A helical methionine, set among leucines and isoleucines beside the edge of a strand, marks the site on small ribosomal subunit protein uS10 of Synechocystis sp. that this antibody Fv addresses. Nothing here has been assayed: all structures and effects on binding are computed predictions.

Target: MATLQQQKIRIRLKAFDRRLLDTSCDKIVDTANRTNAAAVGPIPLPTKRKIYCVLRSPHVDKDSREHFETRTHRRIIDIYQPSSKTIDALMKLDLPAGVDIEVKL

Starting design: VH: QVQLVQSGAEVKKPGASVKVSCKAFGYKFTNHKLHWVRQAPGQGLEWVGWIKPGSGDTNYAQKFQGRVTMTRDTSISTAYMELSRLRSDDTAVYYCARQMQLFHAFDIWGQGTMVTVSS VL: DIQMTQSPSSVSASVGDRVTIACRASESISGGLNWYQQRPGKAPQLLIYAASYLQSGVPSRFSGSGSGTDFTLTINSLQPEDFATYYCQQDKTEPPTFGGGTKLEIK

The two are predicted to dock like this:
Amino acid sequence: MATLQQQKIRIRLKAFDRRLLDTSCDKIVDTANRTNAAAVGPIPLPTKRKIYCVLRSPHVDKDSREHFETRTHRRIIDIYQPSSKTIDALMKLDLPAGVDIEVKL
Amino acid sequence: QVQLVQSGAEVKKPGASVKVSCKAFGYKFTNHKLHWVRQAPGQGLEWVGWIKPGSGDTNYAQKFQGRVTMTRDTSISTAYMELSRLRSDDTAVYYCARQMQLFHAFDIWGQGTMVTVSS
Amino acid sequence: DIQMTQSPSSVSASVGDRVTIACRASESISGGLNWYQQRPGKAPQLLIYAASYLQSGVPSRFSGSGSGTDFTLTINSLQPEDFATYYCQQDKTEPPTFGGGTKLEIK
Repeated sequence: MATLQQQKIRIRLKAFDRRLLDTSCDKIVDTANRTNAAAVGPIPLPTKRKIYCVLRSPHVDKDSREHFETRTHRRIIDIYQPSSKTIDALMKLDLPAGVDIEVKL
Repeated sequence: QVQLVQSGAEVKKPGASVKVSCKAFGYKFTNHKLHWVRQAPGQGLEWVGWIKPGSGDTNYAQKFQGRVTMTRDTSISTAYMELSRLRSDDTAVYYCARQMQLFHAFDIWGQGTMVTVSS
Repeated sequence: DIQMTQSPSSVSASVGDRVTIACRASESISGGLNWYQQRPGKAPQLLIYAASYLQSGVPSRFSGSGSGTDFTLTINSLQPEDFATYYCQQDKTEPPTFGGGTKLEIK
């Protein structure tokens, strides 16, 4: 079965906290390198921004309106030729709650 | 070692509510999504929703929207699922299940909680 | 929602046989397919994730393959403890959805 051992797995990471995201990416890249798999990335993807406005009372002064913004930072890491040891090591990583991770095959 | 332990069986009447608990052991509770999945007697598996224990964010299957509430108490590593306005077709075993971090399979399951809804 | 269709719904086989269970998704889920074993009266247990990766502690007689829409679970040299119901589940698109199950009976 040539296709499944193949070539790469793609890990998508996203988080509101950029530092947490970058730390998690470093852990993944280090793990791949320690298990003799080649990691490419982290490759940044466009940051998703969501802006919303909150109004309060019927007589709100225009200058007192508030705008809130959330930013979702995103990265991808491609890991080439991952072995079973690579996958096992990745599963043992304890990554923080504020980072959403998914593996795309 | 790593395990999820759920509260005991419940018998309820139609119209009542039930709250099932799921306590995590052996792993950092806030680092994994927790899913709720139910199984009616003799039937397959049905996804109810998930909670992110770190943020408290939830996502519910459309079928349960408005009737289910998922919460957690991070100080005791415990998640809760409350289902209101119970009907007889809510009779099922309710499981909590941990999602893996990188892969989204459910790698650890609670033992299940039987909820019986009968007149 | 993505519909997951399992076949057969039930299979009877002898110890030592090779059994193959199929799972088909209503649209491509790439490799986002997981397999669970549920013994009578027990919670499901993960067997295979991401179509082909074996969960820790699962015997090597289990294997998974497939990508896109068509997936298989294979049990080589069936053992008495493999009597159970097997479910596939896609995790590519929310809501995660399960197949209807395949009951494996051992003669």

Binder residues are marked HC (heavy chain) or LC (light chain) and numbered sequentially along each chain; unmarked residues belong to the target. Initially, HC Met100 and HC Phe103 cover the methionine, Met91, while HC Leu102 pairs backbone to backbone with Val103. Each candidate derives from the best design so far, the parent, and its substitutions carry forward only if it improves on that parent.

## Candidate 1

Isoleucine stands in place of HC Thr30, lysine in place of HC His104 and phenylalanine in place of LC Ser52. The threonine grazes Ala97 and the serine Leu4; the histidine hydrogen-bonds to the Ile101 backbone and rests against Glu102. The binder appears, in the model, to bind about as tightly. The lysine forms a salt bridge with Glu102 and the phenylalanine meets Gln5 and Gln7, but HC Lys52 loses its bridge to Asp100, so gains and losses may cancel.

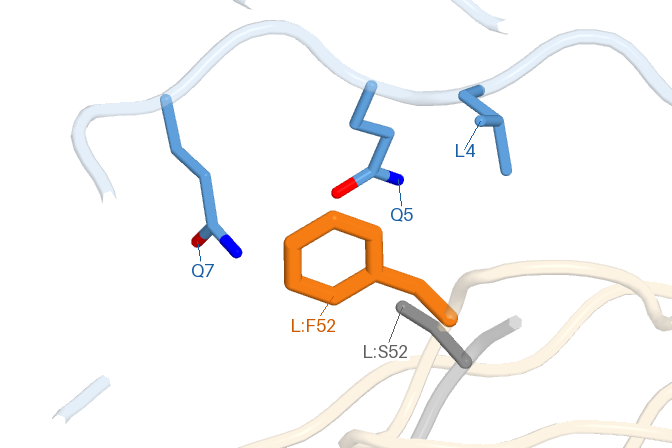
Phenylalanine (orange) in place of LC Ser52 (gray), with target Leu4, Gln5 and Gln7 (blue). In every panel, a dashed line is a polar contact in that particular model; a bond that most other predictions lack is treated as absent in the text.

## Candidate 2

Methionine goes in place of HC Leu102, which contacts Leu90, Ile101 and Val103, and tyrosine in place of LC Ser30, which brushes Leu105. Scoring suggests essentially unchanged binding. The methionine additionally reaches Ile11 and Ile28, but HC Asn31 loses contacts along Leu95 to Ala97, perhaps offsetting the deeper packing.

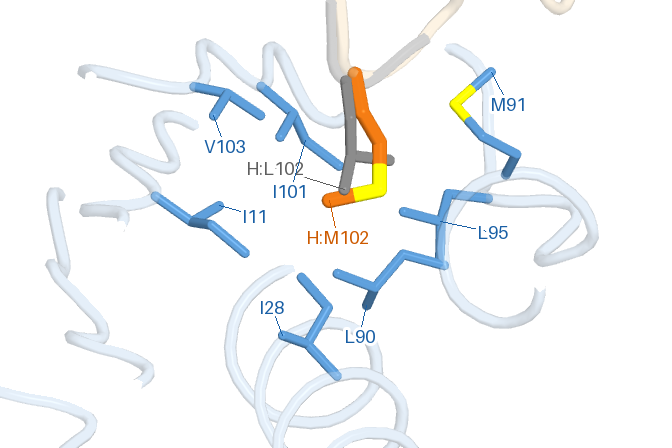
Methionine in place of HC Leu102, with Ile11, Ile28, Leu90, Ile101 and Val103.

## Candidate 3

Lysine in place of HC His104, the partner of Ile101 and Glu102, now accompanies tyrosine in place of LC Ser52, near Leu4. The predicted grip is hardly tighter or looser than before. The tyrosine lies against Gln5 and hydrogen-bonds to Gln6, possibly compensating for a lysine that only skims Glu102.

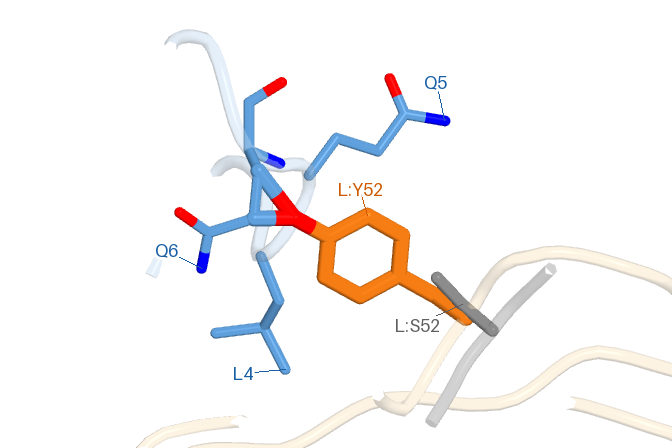
Tyrosine in place of LC Ser52, with Leu4, Gln5 and Gln6.

## Candidate 4

This candidate has tyrosine in place of HC Asn31 and isoleucine in place of LC Tyr53. The asparagine hydrogen-bonds to Asp94 and the backbone of Leu95 and Ala97; LC Tyr53 leans on Ile87. Predicted affinity probably sinks far below the parent's. No reliable pose emerges, so the loss of those contacts is only a possible cause.

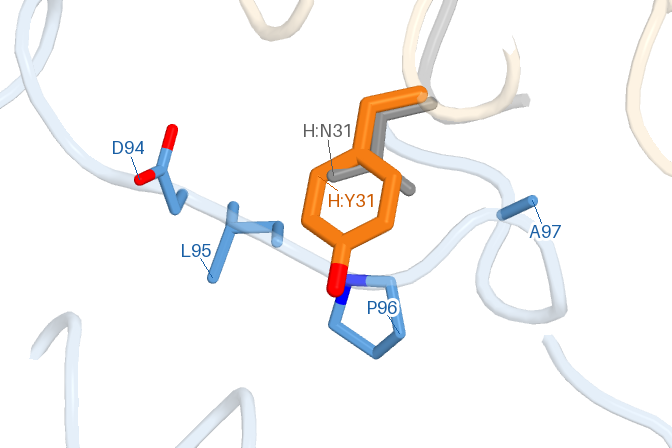
Tyrosine in place of HC Asn31, with the target loop from Asp94 to Ala97.

## Candidate 5

Threonine is introduced in place of HC Lys28, which scarcely reaches Asp94, and tyrosine in place of HC His32, which has no lasting target contact. The pair leaves a stronger predicted binder, which becomes the parent. Both new hydroxyls hydrogen-bond to Asp94, and the ring also rests against it. Neutral donors seem to suit this carboxylate, though neither substitution is tested alone.

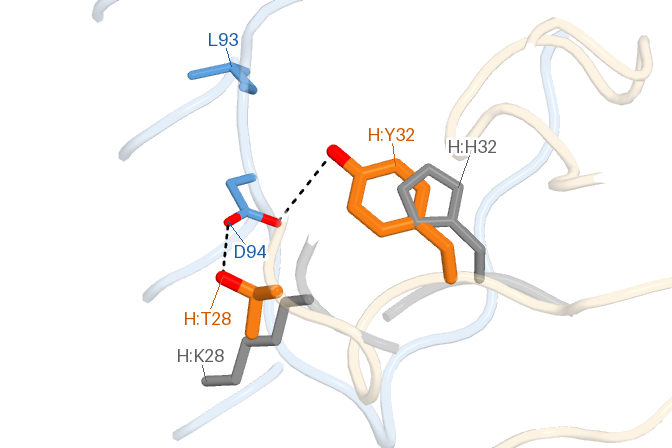
Tyrosine in place of HC His32 and threonine in place of HC Lys28, with Leu93 and Asp94.

## Candidate 6

Lysine stands in place of HC Tyr32, a partner of Asp94, and methionine in place of HC Gly54, which makes no regular contact. The modelled binder appears to bind less tightly. The methionine finds Ala97, but the lysine engages nothing steadily, and HC Thr28 and HC Asn31 lose their hydrogen bonds to Asp94. Disruption of that network is the likely cost.

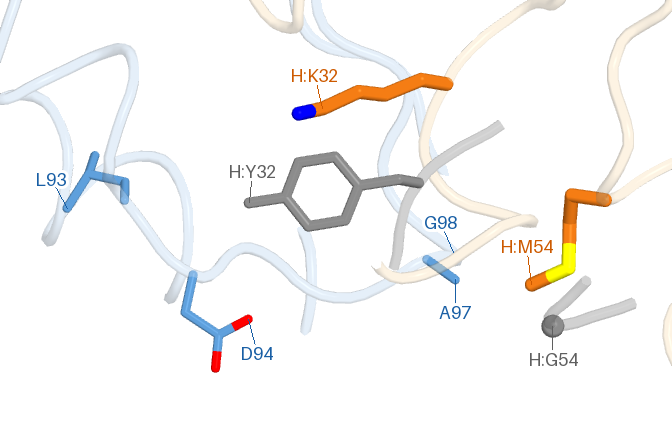
Lysine in place of HC Tyr32 and methionine in place of HC Gly54, with Asp94 and Ala97.

## Candidate 7

Tyrosine goes in place of LC Gly31, which grazes Leu105, and phenylalanine in place of LC Ser52, which lacks a steady partner in this parent. Scoring suggests slightly better binding, and both are kept. Both rings settle against Leu105, the phenylalanine also reaching Thr3 and Gln6. Covering the terminal leucine plausibly helps, although HC Tyr32 loses its hydrogen bond to Asp94.

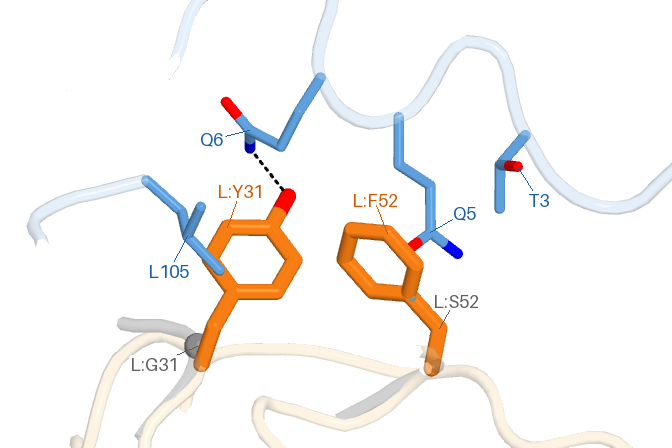
Phenylalanine in place of LC Ser52 and tyrosine in place of LC Gly31, with Thr3, Gln6 and Leu105.

## Candidate 8

The substitutions are isoleucine in place of HC Thr30, aspartate in place of LC Ser30 and glutamate in place of LC Lys92. The threonine brushes Ala97; the others have no stable contact. The predicted grip is tighter than before, making this the parent. Both acids form salt bridges with Lys104, while the isoleucine still only brushes Ala97. Charge complementarity is the likeliest explanation.

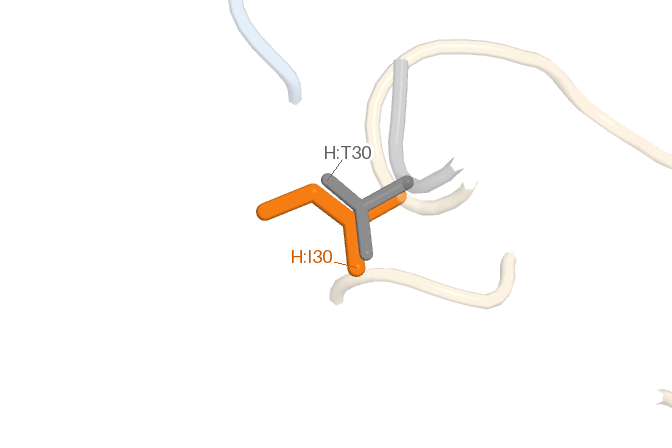
Isoleucine in place of HC Thr30, with no target residue close enough to draw.

## Candidate 9

Histidine sits in place of LC Tyr31 and valine in place of LC Tyr53. Both tyrosines contact Leu105, and the latter also Ile87. Computed affinity probably falls far below the parent's. The histidine keeps Leu105, but the valine disengages and LC Tyr49 loses Met91. Valine may be too short to span this hydrophobic surface.

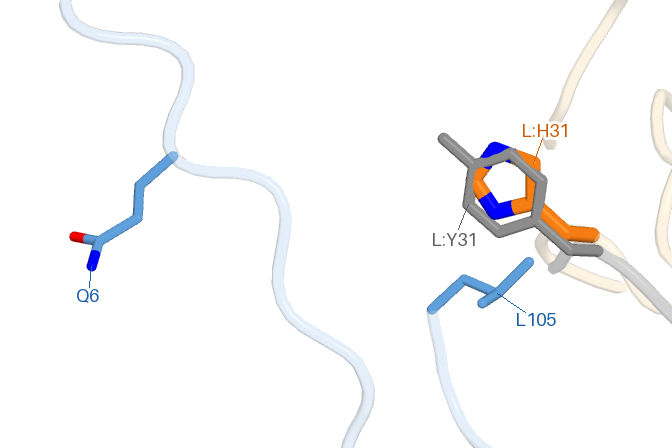
Histidine in place of LC Tyr31, with Gln6 and Leu105.

## Candidate 10

Lysine in place of HC His104, which holds Ile101 and Glu102, is paired with leucine in place of LC Pro96, which has no steady partner. This leaves a weaker predicted binder. The leucine gains no contact, the lysine forfeits the backbone hydrogen bond, and LC Phe52 and LC Tyr53 slip off Leu105. Unlike in candidates 1 and 3, no new contact offers compensation, which may explain the difference.

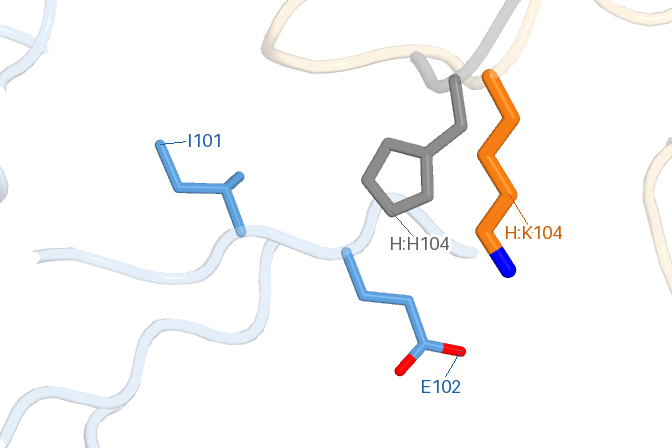
Lysine in place of HC His104, with Ile101 and Glu102.

## Candidate 11

Phenylalanine stands in place of HC Thr28, a hydrogen-bond donor to Asp94, and serine in place of LC Ala50, which skims Leu105. The modelled binder appears to bind far less tightly. The serine adds nothing, the ring presses on Asp94, and HC Leu102 and HC Phe103 lose Met91. A nonpolar ring is probably a poor neighbour for a carboxylate.

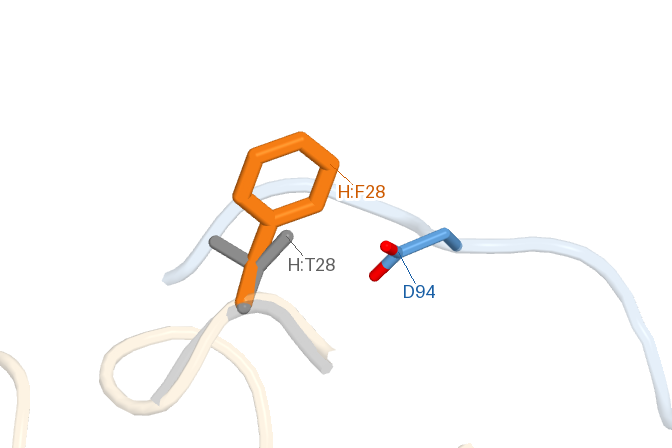
Phenylalanine in place of HC Thr28, with Asp94.

## Candidate 12

Tryptophan goes in place of LC Ala50, at the fringe of Leu105, and phenylalanine in place of LC Tyr53, which spans Ile87 and Leu105. Scoring suggests poorer binding. The tryptophan reaches Ile9, Val103 and Lys104, but the new phenylalanine keeps only Ile87, and HC Leu102 loses packing against Met91 and Val103. The bulky indole may displace more useful contacts.

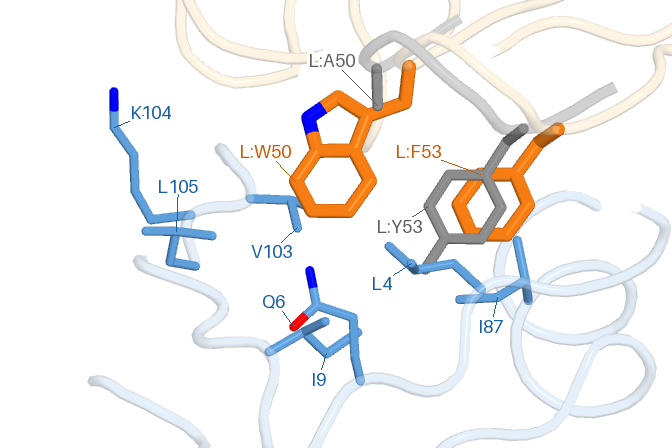
Phenylalanine in place of LC Tyr53 and tryptophan in place of LC Ala50, with Ile9, Ile87 and Val103 to Leu105.

## Candidate 13

Threonine returns in place of HC Ile30, which grazes Ala97, and glycine in place of LC Tyr31, which covers Leu105. The predicted grip is much looser than before. The threonine likewise grazes Ala97, whereas the glycine abandons Leu105. The missing ring seems the likelier cause, though the contacts do not explain why the loss so exceeds the gain in candidate 7.

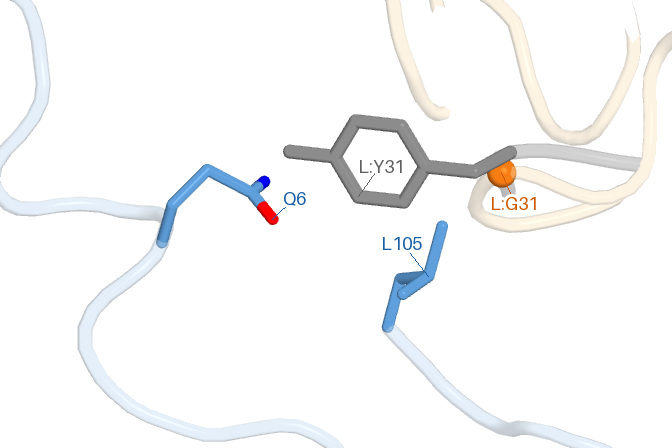
Glycine in place of LC Tyr31, with Gln6 and Leu105.

## Candidate 14

This candidate combines lysine in place of HC His104, glycine in place of LC Asp30 and aspartate in place of LC Glu94. The histidine engages Ile101 and Glu102, LC Asp30 pairs with Lys104, and the glutamate has no regular partner. Predicted affinity probably drops below the parent's. None of the new residues holds the target steadily, so the lost hydrogen bond and salt bridge may both contribute.

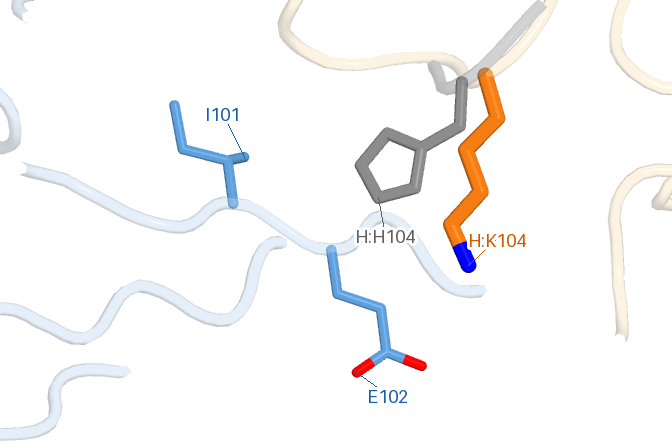
Lysine in place of HC His104, beside Ile101 and Glu102.

## Candidate 15

Methionine sits in place of LC Tyr31, which lies on Leu105, and tryptophan in place of the framework residue LC Tyr49, which touches Met91. These leave a far weaker predicted binder. Both keep those partners, adding Gln5 and Ile87 respectively, yet HC Met100 and HC Leu102 lose Met91. The larger ring may crowd the central HC loop.

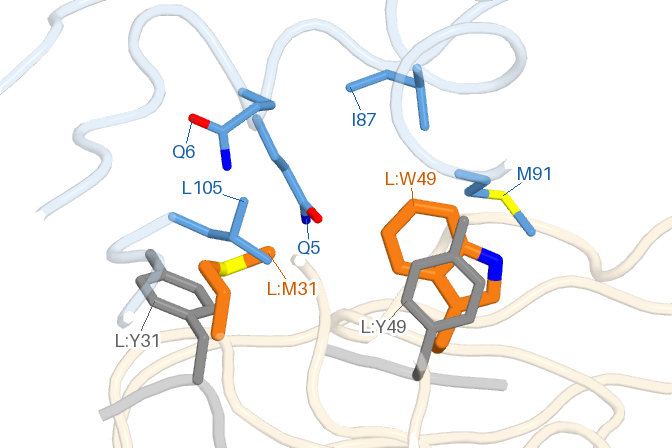
Methionine in place of LC Tyr31 and tryptophan in place of LC Tyr49, with Gln5, Ile87, Met91 and Leu105.

## Candidate 16

Leucine goes in place of both LC Tyr53, which contacts Ile87 and Leu105, and LC Pro96, which has no lasting contact. In the model, the binder appears to bind less tightly. LC Leu53 meets Leu4 instead, LC Leu96 stays unengaged, and LC Tyr49 loses Met91. An aliphatic side chain again seems unable to reproduce the tyrosine's coverage.

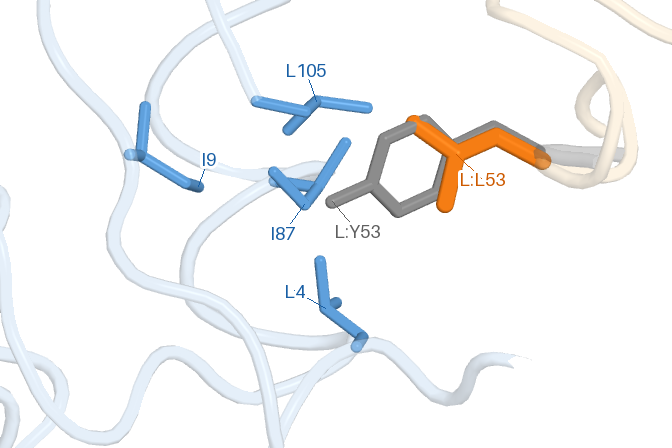
Leucine in place of LC Tyr53, with Leu4, Ile9, Ile87 and Leu105.

## Candidate 17

Lysine returns in place of HC Thr28, histidine in place of HC Tyr32 and glycine in place of LC Tyr31. The threonine hydrogen-bonds to Asp94, HC Tyr32 brushes Leu93 and Asp94, and LC Tyr31 covers Leu105. The computed grip is far looser. Although the lysine forms a salt bridge with Asp94, the histidine disengages, the glycine only skims Leu105, and LC Phe52 and LC Tyr53 lose that leucine. Its exposure probably contributes.

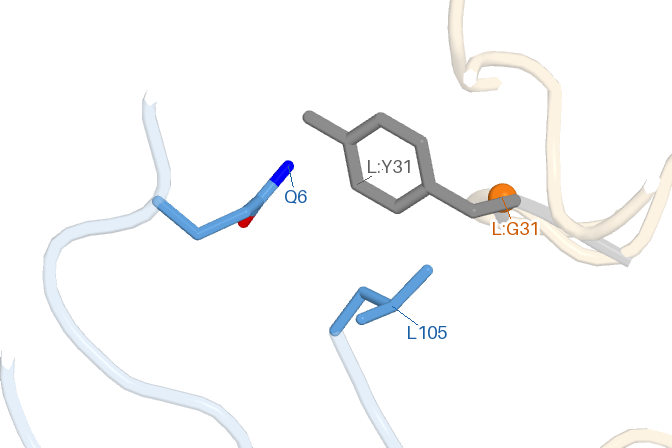
Glycine in place of LC Tyr31, beside Gln6 and Leu105.

## What the target asks of a binder

The best design is candidate 8, which also carries the substitutions of candidates 5 and 7. It is predicted to bind far better than the start, with moderate confidence in its interface.

Final design: VH: QVQLVQSGAEVKKPGASVKVSCKAFGYTFINYKLHWVRQAPGQGLEWVGWIKPGSGDTNYAQKFQGRVTMTRDTSISTAYMELSRLRSDDTAVYYCARQMQLFHAFDIWGQGTMVTVSS VL: DIQMTQSPSSVSASVGDRVTIACRASESIDYGLNWYQQRPGKAPQLLIYAAFYLQSGVPSRFSGSGSGTDFTLTINSLQPEDFATYYCQQDETEPPTFGGGTKLEIK

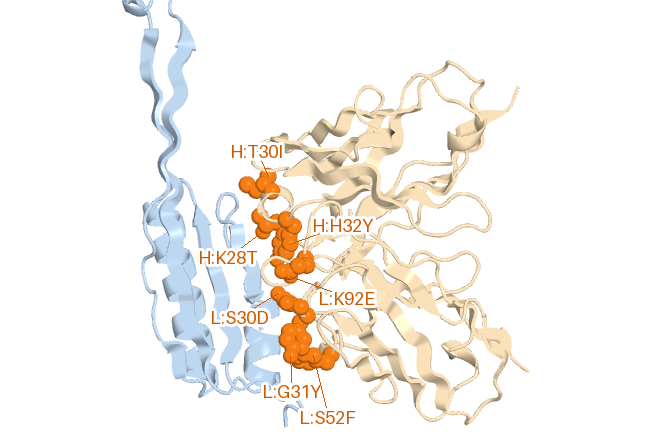
The final complex, with the target pale blue, the binder pale orange and side chains that differ from the start as orange spheres.

The predictions favor a hydrophobic centre in which HC Met100, HC Leu102 and HC Phe103 cover the patch around Met91 and Val103. Polar contacts flank it: HC Gln101 and HC His104 hydrogen-bond to the target backbone, and HC Lys52 pairs with Asp100. Around Asp94, they favor small neutral donors, HC Thr28 and HC Asn31, with HC Tyr32 nearby. The terminal Leu105 is best served by the rings of LC Tyr31, LC Phe52 and LC Tyr53, and Lys104 by the acids LC Asp30 and LC Glu92.

They disfavor replacing LC Tyr31 or LC Tyr53, exchanging the small donors at Asp94 for rings, and introducing tryptophan at LC position 49 or 50. Lysine in place of HC His104 never accompanies an improvement. Because every candidate combines substitutions, these assignments remain inferences, but added contacts repeatedly bring no predicted benefit when the central packing on Met91 is lost.